# Fitting a minibinder's sheet to a helical face of a GPW/gp25 family protein

How do you grip a surface where greasy side chains sit among amides, hydroxyls and charges? Covering nonpolar atoms is generally favorable, but covering polar ones costs them their bonds to water. This largely helical site on a GPW/gp25 family protein poses that problem to a 93-residue minibinder, which meets it with a beta sheet.

Target sequence: MHKSFPFQINQYGHIQEADDDKHLRDMMEQILFTIPGERVNRPEFGCGVQLLVFGSIQAEMLSVKQSMIQIELQKYLGHLMQLQAVNITAHESQLDILIRYLPFVGDQAKEVVFTR

Starting binder: GKIFKIQKTSPLFDGNKKKEVNIEGEGEIKELEGITVAKLTVKVTSKDKIYIVNSHAILEKEDDKIKVYFALNFPKDSNISFVYGEAVVPIDN

Here is the predicted structure of the unmutated complex.
């Protein structure tokens, strides 16, 4: 559901800003964890990074997935934020993906970690 | 694998400043676990600074060309976060 139009942001600024950041993080999560082919309308969409924990975790494949994440995040979200860093940590059955970004709304760098 | 060349001018951010850089180099197409990628070695030139960057690019095949998508990461001391780019390479050698 849409919030009030932007001209009302000053009255609800902190609520609007938090809602926008949540939508940005939700999109990041979808980009990271959608497996290509899952979306009928956009079969190329998604990085499927959770699959790393089922295969051999090798440095070159981590580099490929890091590049894939950077490319997909920039491709879909680069108009909303400046992507600053992506770091993947993978061990045994756990995957941590750290993303640093600067939303164009709000002027403060943020950091999020997705764990699977 | 097949080798292709890249040459492109791209914007980047140095802190809050937007700059233009020239990107030129080579990619080698290879398969990794069912994914077609390119291993890139590129030279990035910004005014009087030169960086050699290694990365992996993602490929999309279209008709008679290949679209190449890449993200280039720079040393932490460089004040440069990364450079996103797209290029088109013809399929025939």

All structures and effects here come from computation, and none is measured in an experiment. Each trial edits the template, meaning the best design so far, and edits carry forward only when they strengthen the modelled interaction.

## The sheet along the helix

What happens when the binder's Asn73 goes to Gln and Phe82 to Ala? The modelled interaction holds steady. Gln73 keeps the hydrogen bond to target Gln70 and adds one to the backbone of target Val86, while Ala82 gives up the ring's packing against target Leu83. Gain and loss may cancel.

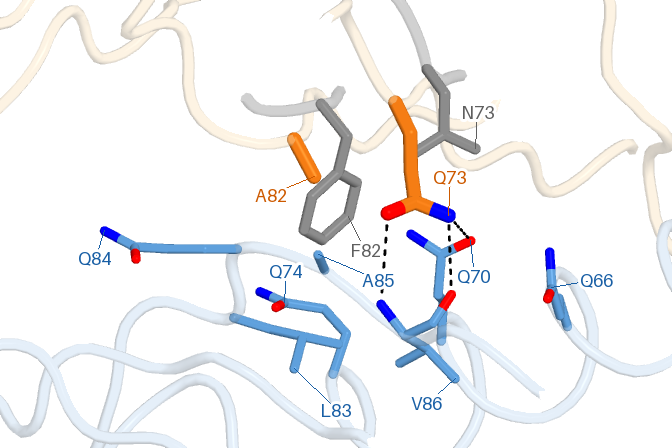
Asn73 to Gln and Phe82 to Ala near target Gln70, Leu83 and Val86, with old side chains gray, new ones orange and target residues blue. Dashes in these pictures mark polar contacts in a single prediction; some don't hold up in repeat predictions, and the text doesn't count them.

Does changing binder Ala71 to Thr matter? Predicted strength stays about the same. Alanine rests against target Gln70; threonine also hydrogen-bonds to it and reaches target Ile71. The new bond may only repay the cost of displacing water.

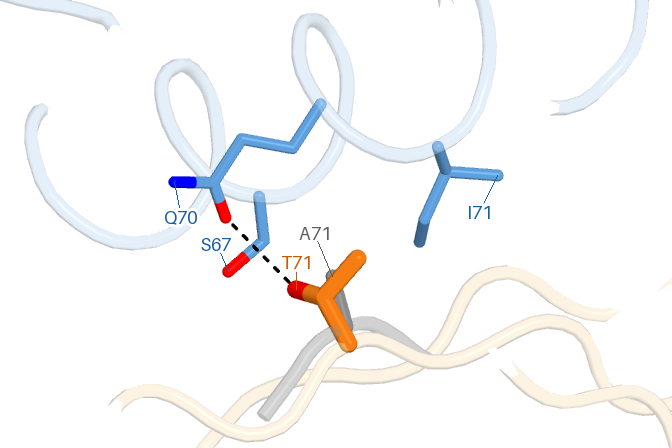
Ala71 to Thr beside target Ser67, Gln70 and Ile71.

How about His56 to Asn with Phe82 to Tyr? The modelled interaction is essentially unchanged. Asn56 hydrogen-bonds to target Ser63 and Ser67 but lacks histidine's hold on target Glu60. Tyr82 stays against target Leu83 and adds a bond to the backbone of target Gln70.

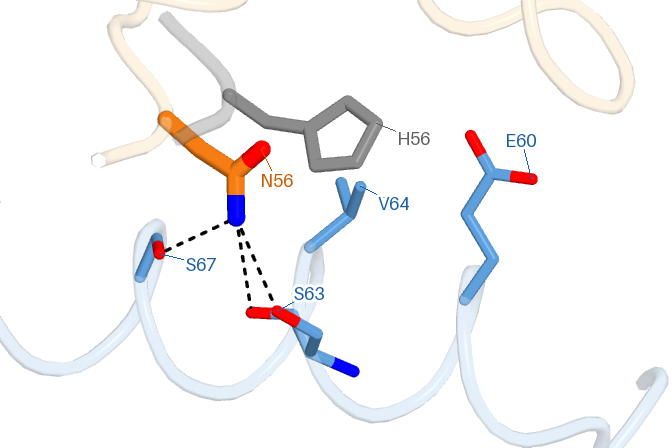
His56 to Asn among target Glu60, Ser63, Val64 and Ser67.

What does binder Ser55 to His do? It weakens the modelled interaction. Serine only grazes target Ser67, whereas histidine lies against it and forms a hydrogen bond. Elsewhere, the salt bridge from binder Glu60 to target Lys75 disappears, but the first trial loses it without harm, so the contacts leave the cause unclear.

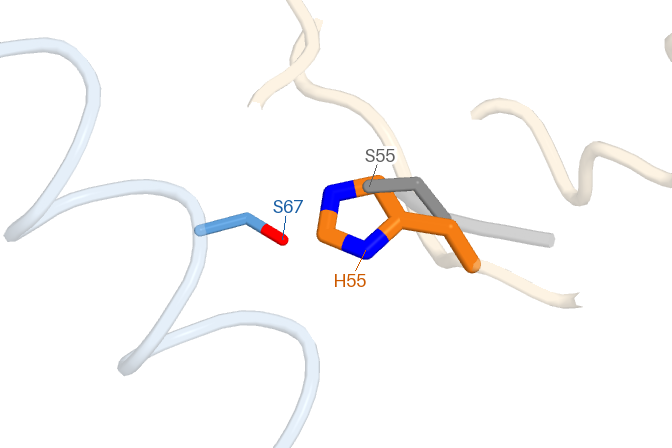
Ser55 to His next to target Ser67.

And if Glu33 goes to Pro and His56 to Tyr? The modelled interaction gets stronger, and both edits enter the template. Pro33 largely withdraws from target Met61. Tyr56 keeps the hydrogen bond to target Glu60 and lies across target Glu60, Ser63 and Val64, while binder Ser55 gains a bond to target Ser67. The larger ring plausibly covers this stretch better, though proline may also help by stiffening its loop.

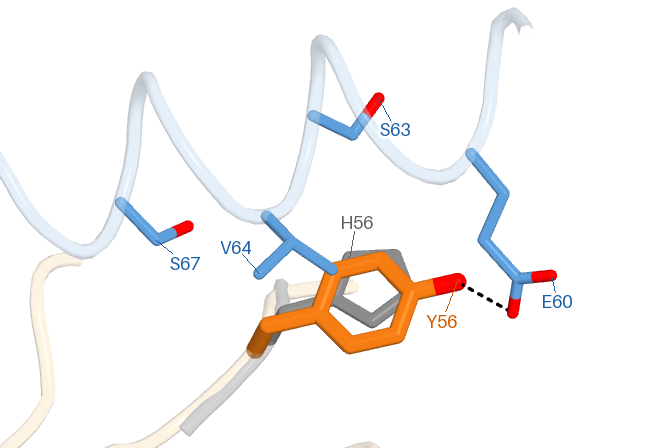
His56 to Tyr with target Glu60, Ser63, Val64 and Ser67.

What follows from Leu32 to Tyr with Ala71 to Gln? The modelled interaction gets weaker. Tyr32 adds a hydrogen bond to target Glu60, and Gln71 adds one to target Gln70. However, target Glu60 loses its salt bridge with binder Lys30 and its packing with binder Tyr56. The new bonds may be worth less than the contacts they displace.

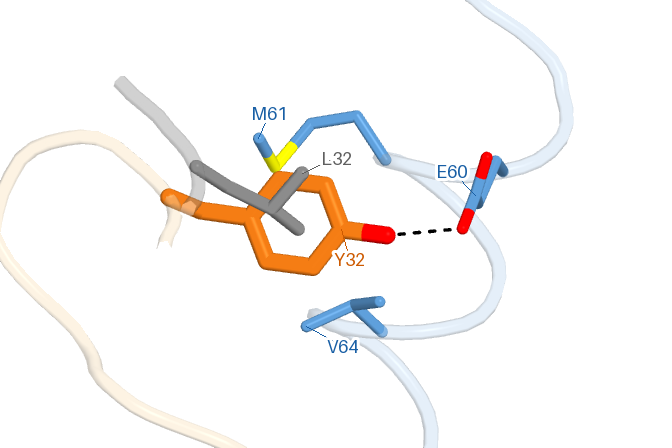
Leu32 to Tyr beside target Glu60, Met61 and Val64.

## The fifth and sixth strands and their surroundings

Do binder Lys67 to Leu and Glu86 to Gln make a difference? Predicted strength hardly moves. Neither position has a lasting contact with the target before or after, which may be why removing their charges matters little.

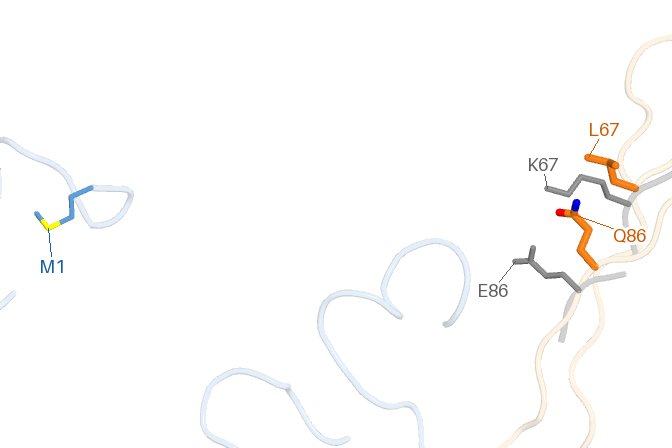
Lys67 to Leu and Glu86 to Gln, with target Met1.

What about the binder's Phe82 to Asn and Tyr84 to Met? Together they weaken the modelled interaction. Asn82 only brushes target Leu83 and Gln84, where phenylalanine sits snugly. Met84 keeps contact with target Gln74 but loses target Ile71. Reduced nonpolar coverage is a likely cause, though neither edit is isolated.

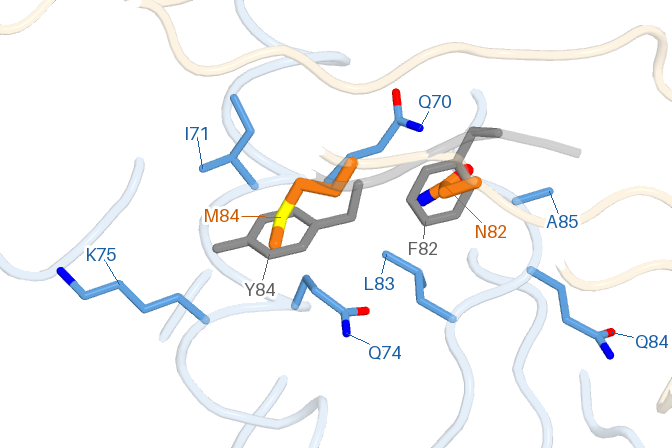
Phe82 to Asn and Tyr84 to Met near target Ile71, Gln74, Leu83 and Gln84.

How does the design respond to Ile66 to Val and Ser78 to Lys? Its modelled interaction grows stronger, so the pair joins the template. Neither position touches the target steadily in either form. Binder Phe82 gains contact with target Gln70 and binder Ser55 loses its bond to target Ser67, but these shifts do not explain the gain.

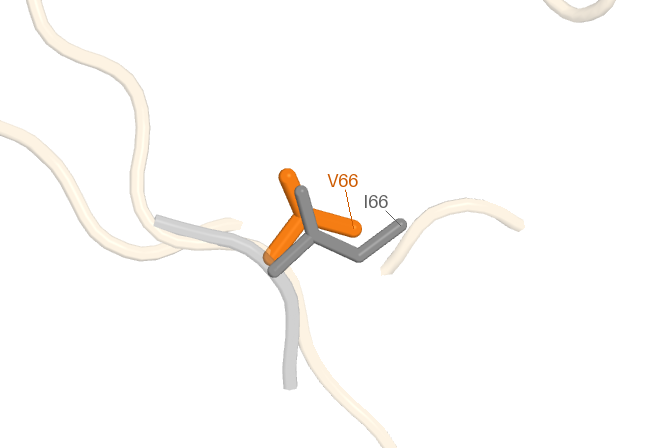
Ile66 to Val, with no target residue close enough to draw.

What if binder Ala71 goes to Phe? The modelled interaction strengthens, and this design becomes the template. Alanine reaches only target Gln70, while the ring extends to target Gln74 and Leu83. This lone edit suggests that the spot rewards a broad nonpolar surface, which can cover both leucine and the methylene groups of glutamine.

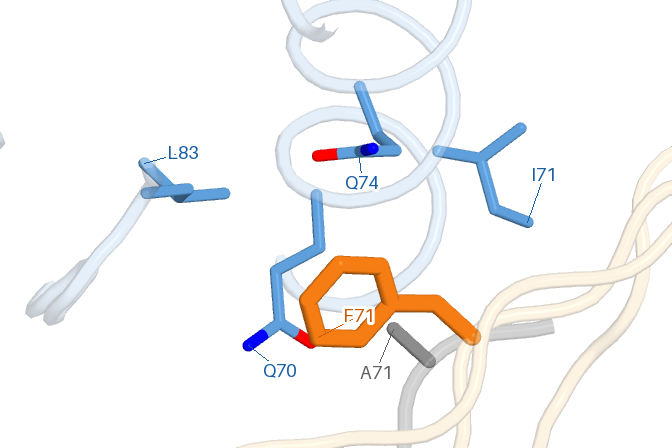
Ala71 to Phe among target Gln70, Ile71, Gln74 and Leu83.

## Around target Ile71, Gln74 and Lys75

Where do Pro33 to Val and Tyr84 to Asp lead? To a far weaker modelled interaction. Binder position 33 still just skims target Met61. Asp84 keeps target Gln74 but loses target Ile71 and Lys75, and binder Tyr69 also leaves that isoleucine. Aspartate is the likelier culprit, being short and costly to bury.

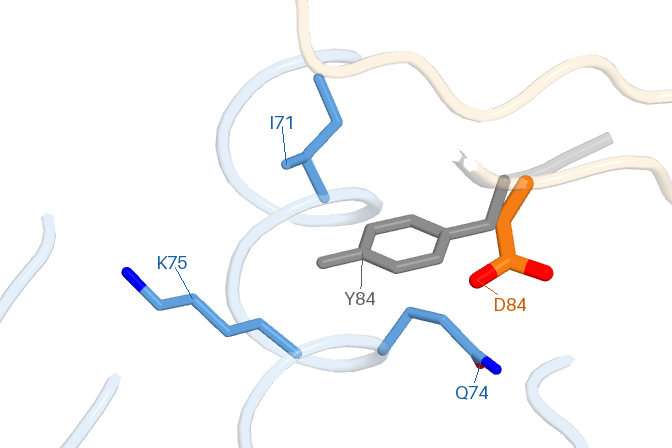
Tyr84 to Asp facing target Ile71, Gln74 and Lys75.

What does Tyr84 to Phe change? Very little in predicted strength. The ring covers target Ile71, Gln74 and Lys75 just as tyrosine does, so the hydroxyl appears dispensable.

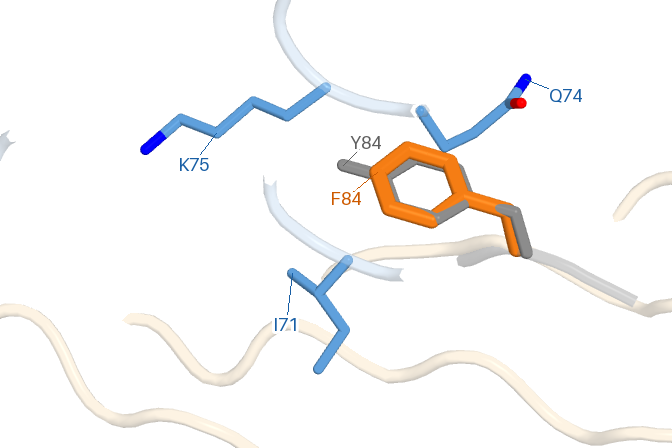
Tyr84 to Phe facing target Ile71, Gln74 and Lys75.

And binder Tyr69 to Trp? The modelled interaction stays level. Both rings lie against target Ile71 and Lys75, suggesting that there is room for extra bulk but little more to cover.

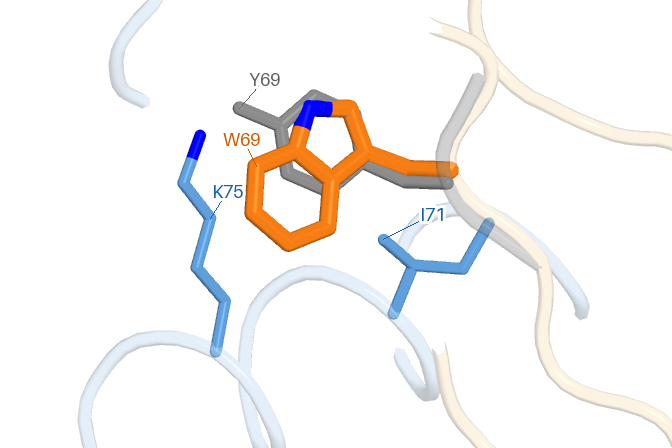
Tyr69 to Trp beside target Ile71 and Lys75.

How does binder Phe70 to Leu fare? The modelled interaction becomes much weaker. Either side chain makes only glancing contact with target Ile71, so direct contacts cannot account for it. Side chains alternate sides along a strand, and this ring may point inward to support the sheet beneath binder Tyr69 and Phe71.

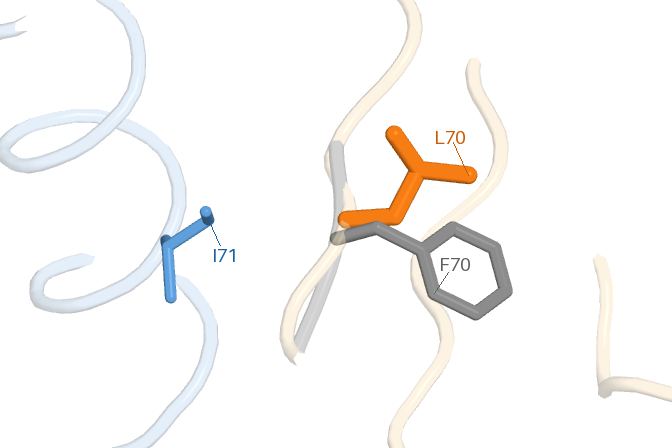
Phe70 to Leu near target Ile71.

## From the periphery back to the helix

What comes of Gly15 to Gln with Val88 to Glu? Predicted strength is much as before. Old and new residues alike lack steady target contacts, so the added polar groups probably meet water.

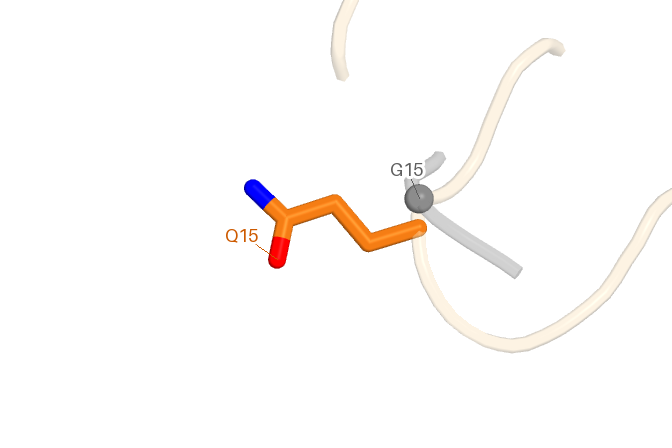
Gly15 to Gln, with no target residue within drawing range.

Does binder Ile35 to Leu alter anything? The modelled interaction is about equal. Both isomers rest on target Met68, which seems indifferent to where the side chain branches.

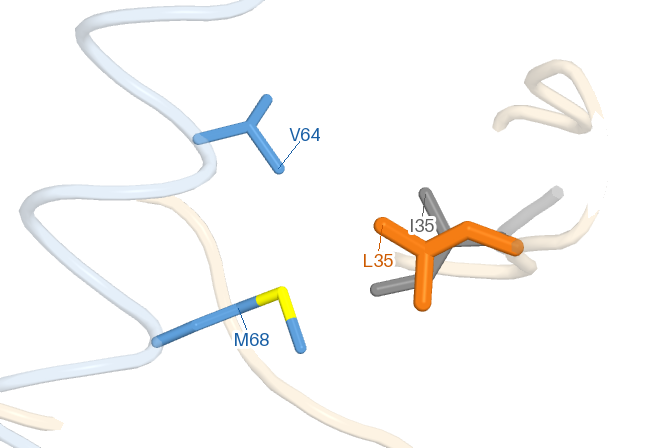
Ile35 to Leu near target Val64 and Met68.

What is the effect of Tyr69 to Ile with Tyr84 to Gln? The modelled interaction weakens sharply. Ile69 keeps target Ile71 but loses target Lys75, while Gln84 trades the ring's broad packing for a hydrogen bond to target Gln74. The binder also shifts on the target, suggesting that one or both rings help seat it.

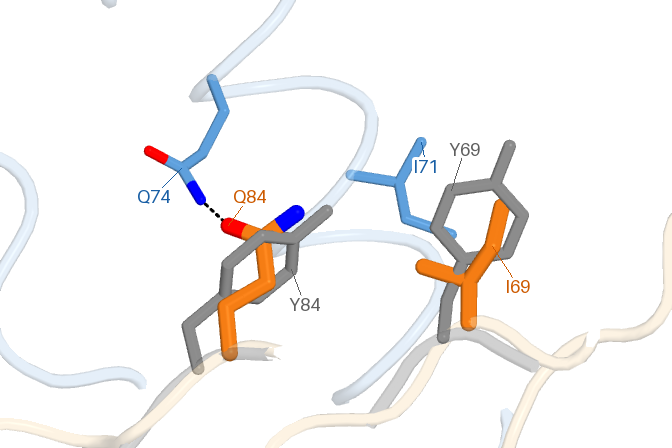
Tyr69 to Ile and Tyr84 to Gln near target Ile71 and Gln74, with the old binder laid onto the new pose.

What happens with binder Glu60 to Arg and Ser81 to Pro? The modelled interaction shows no clear change. The binder's glutamate pairs with target Lys75 but sits near the like charge of target Glu44. Arginine pairs with target Glu72 but approaches target Lys75, apparently exchanging one electrostatic compromise for another. Pro81 loses only a faint touch on target Gln82.

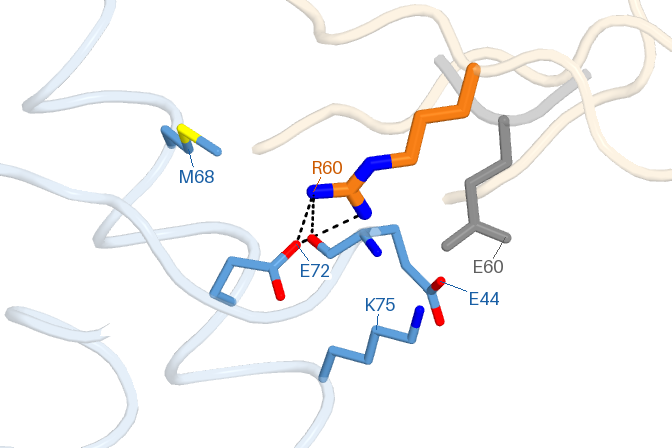
Binder Glu60 to Arg among target Glu44, Met68, Glu72 and Lys75.

How do Phe82 to Tyr and Tyr84 to Val turn out? They leave the modelled interaction far weaker. Tyr82 moves off target Gln74 and Leu83 onto target Gln82, and Val84 loses target Ile71 and Lys75. Since Tyr82 is tolerated in an earlier pairing, valine's short reach is the more probable cause.

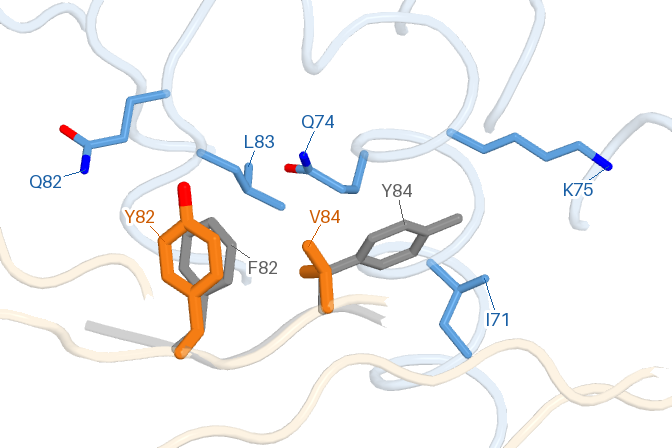
Phe82 to Tyr and Tyr84 to Val with target Ile71, Gln74, Lys75, Gln82 and Leu83.

## The whole interface

The best design carries Glu33 to Pro, His56 to Tyr, Ile66 to Val, Ser78 to Lys and Ala71 to Phe. Its modelled interaction is far stronger than the starting binder's, and its interface is predicted with confidence.

Final binder: GKIFKIQKTSPLFDGNKKKEVNIEGEGEIKELPGITVAKLTVKVTSKDKIYIVNSYAILEKEDDKVKVYFFLNFPKDKNISFVYGEAVVPIDN

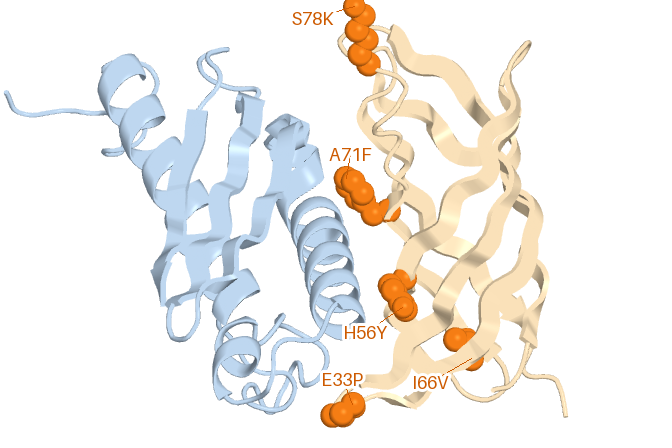
The final complex, with the target pale blue, the binder pale orange and side chains that differ from the start as orange spheres.

The predictions favor aromatic rings at binder positions 69, 71, 82 and 84, spread over target Gln70, Ile71, Gln74, Lys75 and Leu83. Phenylalanine at binder 71 has the clearest individual benefit. Binder 84 accepts Tyr or Phe, 69 accepts Tyr or Trp, and 82 seems more negotiable. Further along the helix, the favored design lays Tyr56 over target Glu60, Ser63 and Val64, pairs Lys30 with that glutamate, and covers target Val64 and Met68 with the aliphatic Ile35, Val37 and Ile58.

The models argue against giving up the ring at binder 84, since every pair of edits that does so fares worse, and against trimming binder Phe70 despite its slight contact. They also disfavor histidine at binder 55 and the pairing of Tyr32 with Gln71. On this surface, extra hydrogen bonds bring no dependable predicted gain, and broad nonpolar coverage is the better bet.